# Reading an interface: side-chain swaps in a minibinder against a DUF2190 protein

The target was a DUF2190 family protein from Candidatus Pacearchaeota archaeon.

Target sequence: MAVVVITTLLGNQGDPVEYIVDQTVAVPKGTIMRISSSPQTALAATTDGQFFAGVAAVEVKANTGVTKLALLTHFVGEFTSDTAGMTLGQPVKIDTGSNLVSTADSDTIATAGEVVGLSLETVTDGNRGAVLVNL

Starting binder sequence: SRERLLRSLREWLENYPEEFKRLLRRIIERSEDPEEREILEEMLERAEENNEDLYDLFMEGVEEIRRRQRRRRRRRRHQ

Here is the predicted structure of the unmutated complex.
């Protein structure tokens, strides 16, 4: 599972936002996180249509009592596309799988919470590309 | 919103132009699409030689890529 590689922090050191996380679940640094139905709570993203919360700024090891995690919201990073790919200059969204994104369609653009960022690179077939994130 | 992302892009390109140019060089090296690579190479050349605004160049390049992609789709469907 290829996590996001953060290459440039923007804003105020990536504009981190702290979320409640499940202490029993490991979260590698660079994990794409989604908003949970619970207040101020985030989980790893797994499915398209999920609302983007940010990317894990640090690793959280399972069962160490850590219940809070800062998520980066303003940065440039390398993301893995699904087989549908990403297109330079187009928004991207969470896609089904672990740490995958793809080009957002017009309906996803209208549902702004699903947008991860703006692709800076055209890639296909599970390749990695640069994305500008600003929640 | 798309507007928020574009504003962020402009600010990044204004404040960190050399980081963007380094990223662009890496993208050019790994690009498998000769047409896209050519557009990006021209963007980098204009930014470095003519002092053209990076945001304007990026947006121009994006539009050119989309225009070429629309033409490719029309040709394939016509066959």
């Amino acid at each position: 599972m290829a996590v996001v590689v953060i290459t440039t922090l923007l804003g105020n050191q990536g504009d981190p936002v702290e979320y409640i996380v499940d202490q029993t679940v490991a979260v590698p640094k660079g994990t794409i996180m989604r908003i949970s139905s619970s207040p101020q709570t985030a989980l790893a993203a797994t499915t398209d249509g999920q609302f983007f919360a940010g990317v894990a700024a640090v690793e959280v090891k399972a069962n160490t009592g850590v219940t809070k995690l800062a998520l980066l919201t303003h940065f440039v990073g390398e993301f893995t596309s699904d087989t549908a790919g990403m297109t330079l200059g187009q928004p991207v969204k969470i896609d089904t799988g672990s740490n995958l994104v793809s080009t957002a369609d017009s309906d996803t653009i209208a549902t702004a919470g699903e947008v991860v960022g703006l692709s800076l690179e055209t890639v296909t077939d599970g390749n990695r590309g640069a994305v500008l994130v600003n929640l | 919103s798309r507007e928020r992302l574009l504003r962020s892009l402009r600010e990044w390109l204004e404040n960190y132009p050399e980081e963007f140019k380094r990223l662009l060089r890496r993208i050019i090296e790994r690009s498998e699409d000769p047409e896209e690579r050519e557009i990006l190479e021209e963007m980098l050349e204009r930014a470095e030689e003519n002092n053209e605004d990076l945001y304007d160049l990026f947006m121009e390049g994006v539009e050119e890529i989309r225009r070429r992609q629309r033409r490719r789709r029309r040709r394939r469907r016509h066959q």

All structures and outcomes here were computed rather than measured, with binding predicted from how a model scored the interface.

## Trial 1

The binder received two swaps, Glu19 to Leu and Gln69 to Tyr. Glu19, in helix 2, had hydrogen-bonded to target Thr8, while Gln69, in helix 4, had no regular partner.

The modelled interaction got weaker, so the starting design remained the incumbent. Leu19, whose side chain cannot hydrogen-bond, only grazed Thr8, and Tyr69 brushed target Thr122. Binder Arg4, Ser8 and Arg66 also lost hydrogen bonds, so the cost may have been spread across the interface.

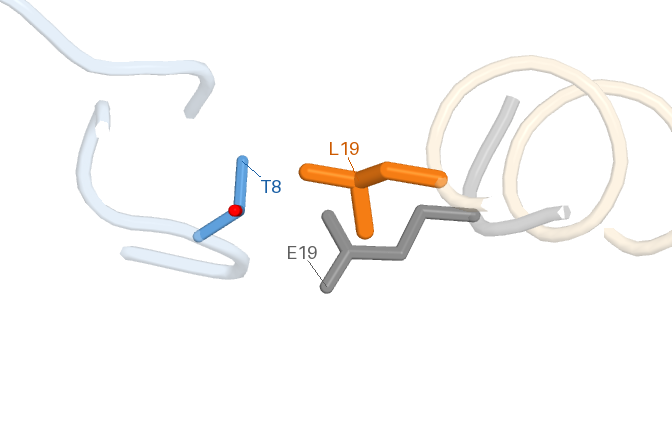
Binder Glu19 to Leu beside target Thr8, with the old side chain gray, the new one orange and the target blue. Each close-up shows one of several predicted models, with close polar atoms joined by dashes; the description keeps to bonds found in a majority of the models.

## Trial 2

Next came Ser8 to Tyr in binder helix 1 and Leu40 to Met in helix 3. Ser8 had hydrogen-bonded to target His74 and touched Asn134, and Leu40 had skimmed target Leu88.

The ranking hardly moved, and the incumbent stayed. Tyr8 spread over target Leu10, His74, Leu132 and Asn134, while Met40 remained peripheral. Binder Trp12 and Tyr16 lost hydrophobic contacts, perhaps cancelling what the new ring added.

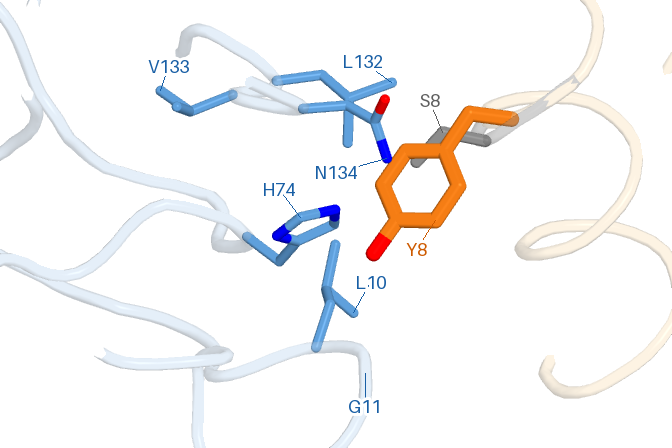
Binder Ser8 to Tyr among target Leu10, His74, Leu132 and Asn134.

## Trial 3

Leu5 to Trp and Ser8 to Gln both altered binder helix 1. Leu5 had rested against target Gly117, and Ser8 had engaged target His74 and Asn134.

This pair was predicted to impair binding severely. The binder shifted, with Trp5 against target Leu118 and both new residues hydrogen-bonding to Asn134. Packing against a glycine means lying close to the backbone, which may have left little room for an indole.

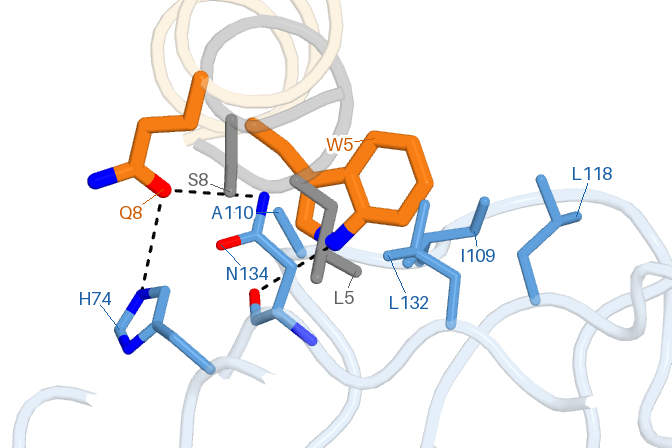
Binder Leu5 to Trp and Ser8 to Gln near target His74, Leu118 and Asn134, with the old binder overlaid on the new pose.

## Trial 4

Phe20 to Tyr in binder helix 2 accompanied Val62 to Ser in helix 4. Phe20 had made no lasting contact, whereas Val62 had lain against target Leu88 and Gly89.

The variant ranked better and became the incumbent. Tyr20 stayed off the interface and Ser62 kept the Leu88 contact. Binder Phe58 now reached Gly89, and Ser8 hydrogen-bonded to target Asn134. A smaller residue at 62 may have let helix 4 settle, although neither swap was tested alone.

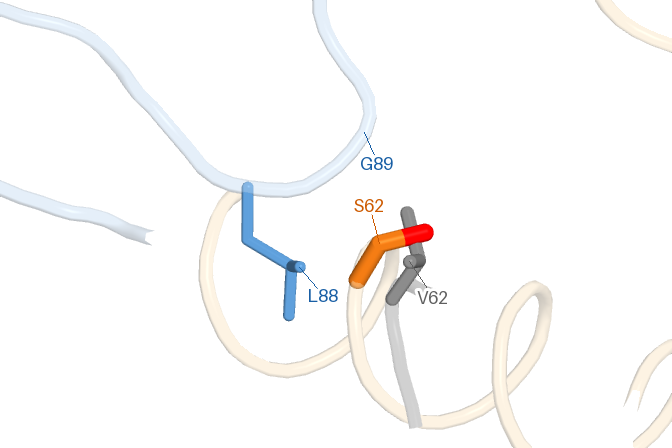
Binder Val62 to Ser beside target Leu88 and Gly89.

## Trial 5

The binder swaps were Tyr16 to His and Ser62 to Asp. Tyr16, in a loop, had covered target Thr8 and Leu10, and Ser62 had touched target Leu88.

By the score, the result was far inferior. His16 retained only Thr8, Asp62 scarcely reached Leu88 and Gly89, and binder Ile65 left Leu88. Lost hydrophobic cover and a charge beside a leucine were both plausible costs.

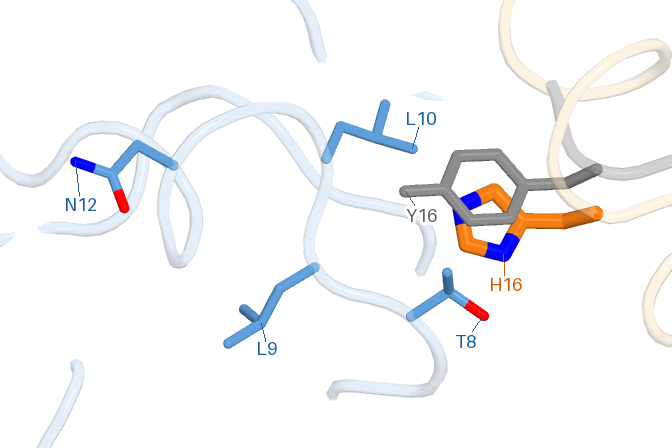
Binder Tyr16 to His near target Thr8 and Leu10.

## Trial 6

Binder helix 2 took Glu19 to Pro and Arg30 to Gln. Glu19 had hydrogen-bonded to target Thr8, and Arg30 had formed a salt bridge with target Glu121.

The modelled interaction became much weaker. Pro19 met target Leu10, but Gln30 found no stable partner. Binder Arg26 bridged to target Glu78 and Glu121 without rescuing the design. Removing the charge at 30, straining the helix with proline, or both could have been responsible.

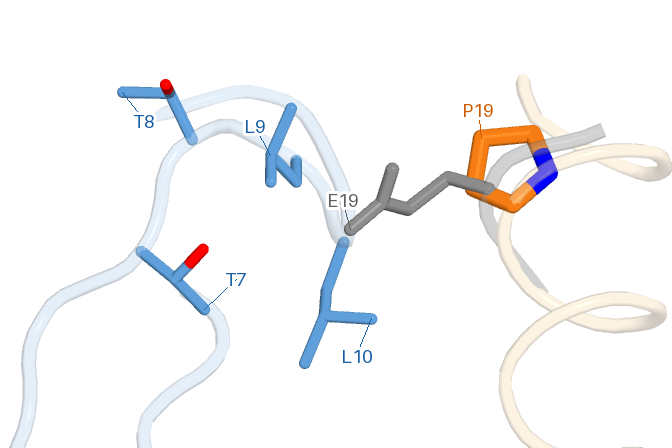
Binder Glu19 to Pro near target Thr8 and Leu10.

## Trial 7

Arg4 to Tyr was combined with Glu19 to Leu in the binder. Arg4, in helix 1, had donated a hydrogen bond to the backbone of target Leu135, and Glu19 had bonded to target Thr8.

Predicted binding was essentially unchanged, and neither swap was kept. Tyr4 bonded to the backbone of target Asn134, while Leu19 only brushed Thr8. The Thr8 hydrogen bond therefore seemed dispensable in this setting.

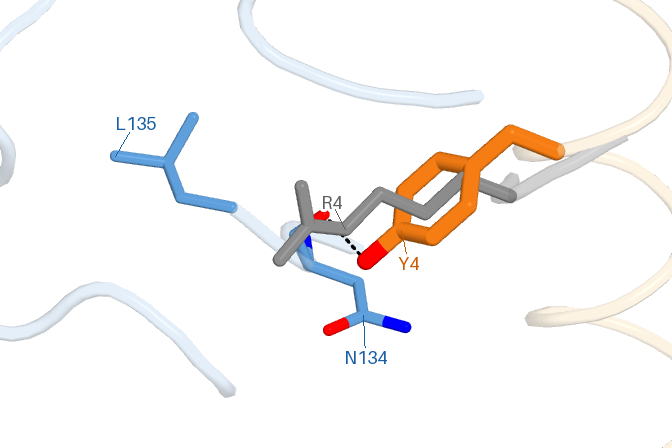
Binder Arg4 to Tyr beside target Asn134 and Leu135.

## Trial 8

This trial made Trp12 to Tyr in binder helix 1 and Leu23 to Ile in helix 2. Trp12 had nestled among target Leu10, Val76, Leu120 and Leu132, and Leu23 had met target Leu120 and Ala130.

The variant ranked about level with the incumbent, which stayed. Tyr12 held the same partners, suggesting that either aromatic ring could cover this hydrophobic patch. Ile23 lost Leu120, but binder Tyr20 picked it up, possibly compensating.

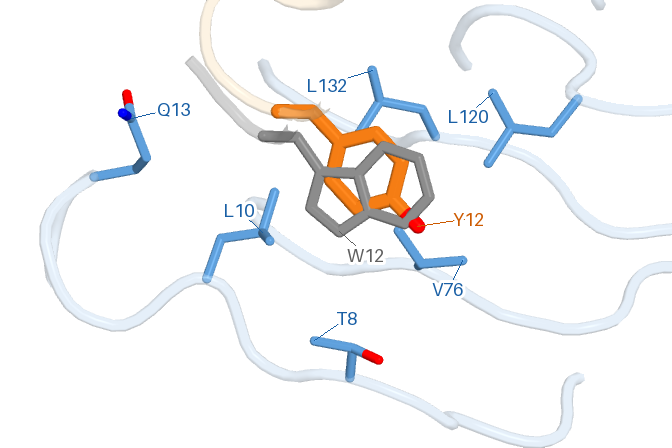
Binder Trp12 to Tyr among target Leu10, Val76, Leu120 and Leu132.

## Trial 9

Glu11 to Pro in binder helix 1 came with Glu36 to Val in helix 3. Glu11 had lacked a consistent contact, and Glu36 had leaned on target Thr122.

Expected affinity stayed much the same, and the swaps were set aside. Pro11 remained unengaged, and Val36 still met Thr122, a contact that apparently needed no charge. New contacts from binder Arg2 and Leu6 may have balanced hydrogen bonds lost by Arg4 and Glu19.

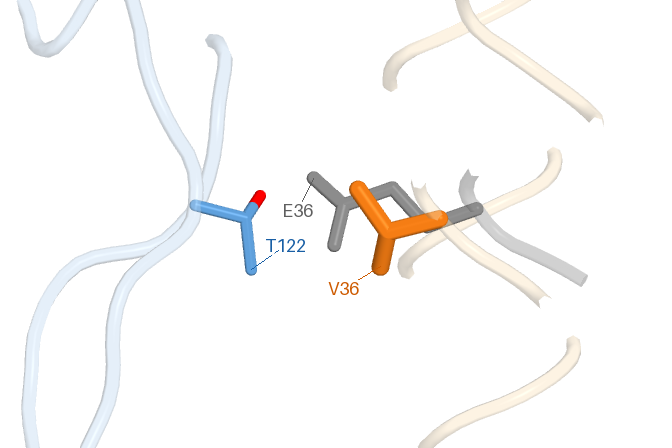
Binder Glu36 to Val beside target Thr122.

## Trial 10

The binder was given Ser8 to Asn and Leu40 to Arg. Ser8 had hydrogen-bonded to target Asn134, and Leu40 had just reached target Leu88.

The design ranked far worse. Asn8 bonded to the Asn134 backbone, while Arg40 lay loosely by target Leu88, Leu120, Glu121 and Thr122 without forming a salt bridge. An unpaired charge near leucines may have hurt, as may the loss of binder Tyr16's contact with target Leu10.

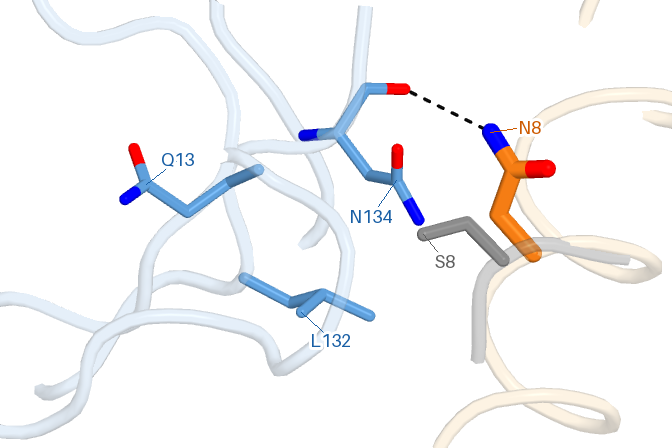
Binder Ser8 to Asn near target Gln13, Leu132 and Asn134.

## Trial 11

Glu36 to Asp in binder helix 3 was paired with Arg66 to Leu in helix 4. The old residues had rested on target Thr122 and Gln90, respectively.

Together the swaps were expected to enhance affinity, and both entered the new incumbent. Asp36 only skimmed Thr122, and Leu66 lightly touched target Thr87 and Gln90. Binder Arg30 gained a salt bridge to target Glu78, but that had also appeared in trials 7 and 10 without improvement. The contacts did not clearly explain the gain.

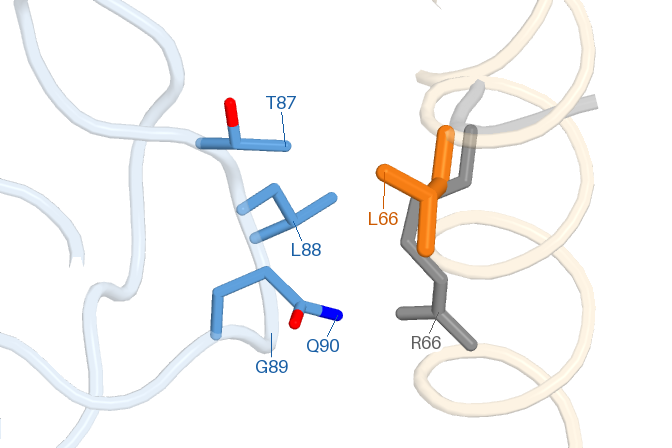
Binder Arg66 to Leu near target Thr87 and Gln90.

## Trial 12

The swaps were Asn15 to Arg in binder helix 1 and Lys21 to Leu in helix 2. Asn15 had grazed target Asn12, and Lys21 had no persistent partner.

The modelled interaction held roughly steady, leaving the incumbent in place. Neither new side chain engaged the target, probably because both positions lay outside the main interface.

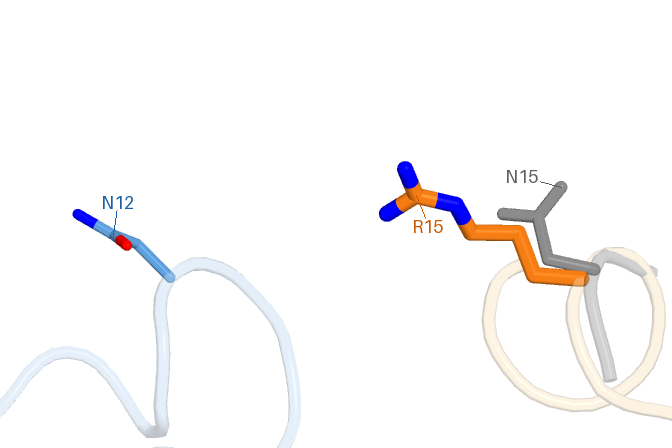
Binder Asn15 to Arg near target Asn12.

## Trial 13

Arg30 to Leu and Phe58 to Val were made together in the binder. Arg30 had bridged target Glu78 and Glu121, while Phe58, in helix 4, had covered target Leu88, Gly89, Leu118 and Leu120.

Affinity was predicted to fall sharply. The binder moved, Leu30 lost touch with the target, and Val58 kept only Leu88. Both the missing salt bridges and the reduced hydrophobic cover probably contributed, and new contacts further along helix 4 did not make up for them.

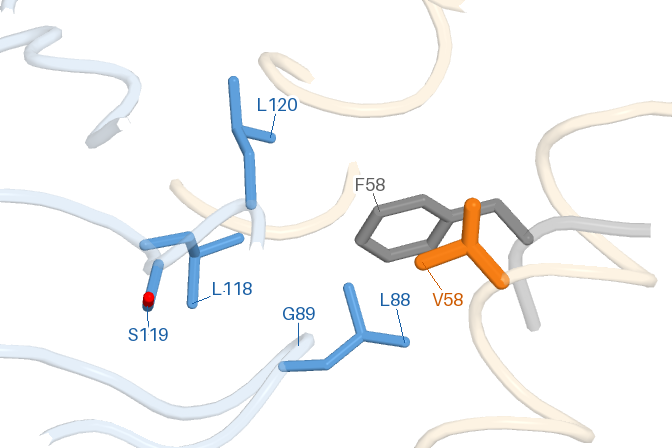
Binder Phe58 to Val among target Leu88, Gly89, Leu118 and Leu120.

## Trial 14

Binder helix 4 received Phe58 to Leu and Gly61 to Asp. Phe58 had spanned target Leu88, Gly89, Leu118 and Leu120, and Gly61 had made glancing contact with Leu88.

The variant was markedly inferior by the score. Leu58 reached only Leu88, and Asp61 had no regular partner. As with valine, a smaller aliphatic side chain seemed unable to replace the ring, though the added charge could have shared the blame.

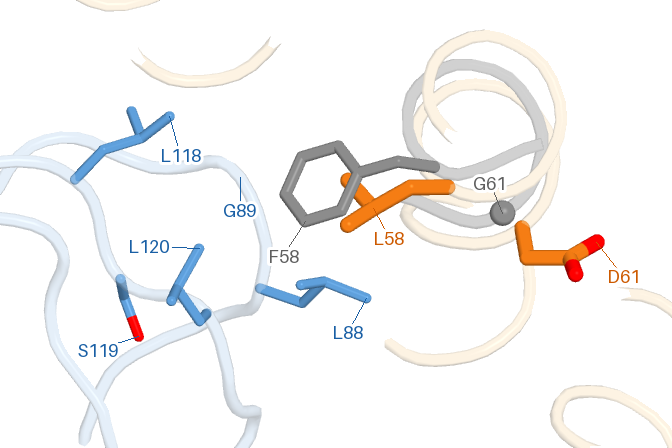
Binder Phe58 to Leu and Gly61 to Asp near target Leu88, Leu118 and Leu120.

## Trial 15

Leu5 to Phe and Ser62 to Trp put aromatic rings in binder helices 1 and 4. Leu5 had fitted against target Gly117, Leu118 and Asn134, and Ser62 against target Leu88.

A much weaker modelled interaction followed. Phe5 met target Val115, Gly117 and Asn134, and Trp62 touched Leu88, but the binder changed position. Its Phe58 lost Leu88, and its Arg30 lost target Glu78. Extra bulk at either site may have displaced these contacts.

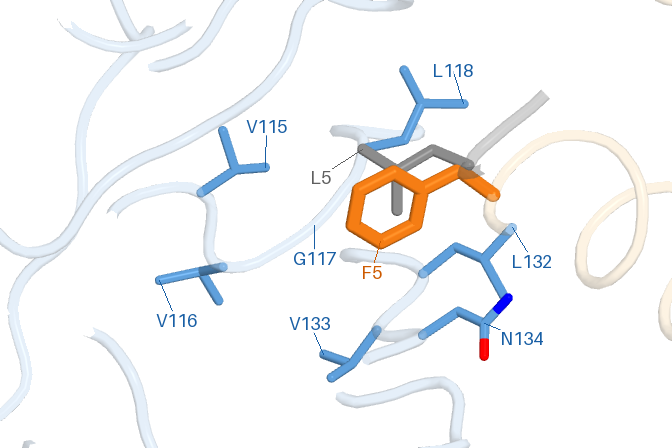
Binder Leu5 to Phe among target Val115, Gly117, Leu118 and Asn134.

## Trial 16

Glu11 to Pro returned, now with Ser62 to Asn. In this incumbent, binder Glu11 had touched target Gln13, and Ser62 had rested on target Leu88.

The pair was predicted to impair binding greatly. Pro11 left Gln13, while Asn62 hydrogen-bonded to the Leu88 backbone and met target Gly89. Binder Trp12 lost target Leu120, and binder Phe58 lost target Leu118. Suspicion fell on Asn62 because Pro11 had been tolerated in trial 9, although position 11 had no stable contact to lose then.

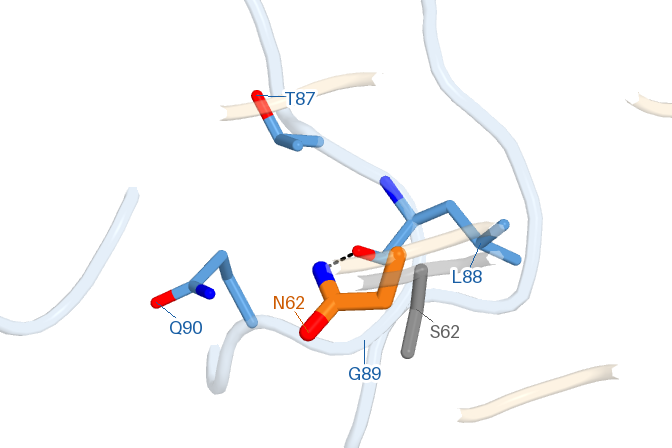
Binder Ser62 to Asn beside target Leu88 and Gly89.

## What the predictions favored

The best design came from trial 11 and ranked better than the start. It carried Phe20 to Tyr, Glu36 to Asp, Val62 to Ser and Arg66 to Leu, and its interface was predicted with confidence.

Final binder sequence: SRERLLRSLREWLENYPEEYKRLLRRIIERSEDPEDREILEEMLERAEENNEDLYDLFMEGSEEILRRQRRRRRRRRHQ

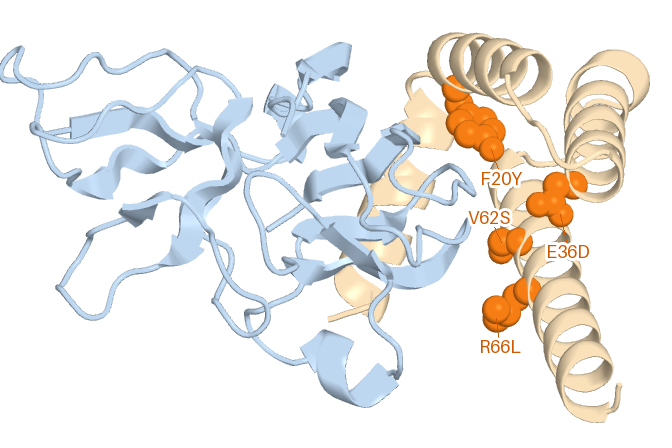
The final complex, with the target pale blue, the binder pale orange and side chains that differ from the start as orange spheres.

The predictions favored a hydrophobic core with polar contacts around it. Binder Phe58 covered target Leu88, Gly89, Leu118 and Leu120, and an aromatic residue at binder position 12, Trp or Tyr, covered target Leu10, Val76 and Leu120. Binder Leu5, Leu9, Leu23 and Ile27 supplied aliphatic packing, with Ile tolerated at 23. A positive charge at binder position 30 suited target Glu78 and Glu121, while binder Arg4 and Ser8 hydrogen-bonded around target Asn134. Tyr was tolerated at either of those last two positions. Beside target Leu88, the best designs had a small, neutral Ser at binder position 62.

The predictions disfavored binders with aromatic rings at 5, smaller aliphatic residues at 58, uncharged replacements at 30, or Asp, Asn or Trp at 62. Designs with Gln or Asn at 8, His at 16, Pro at 19, Arg at 40 or Asp at 61 also fared poorly. Because every swap came with a partner, each of these preferences remained an inference.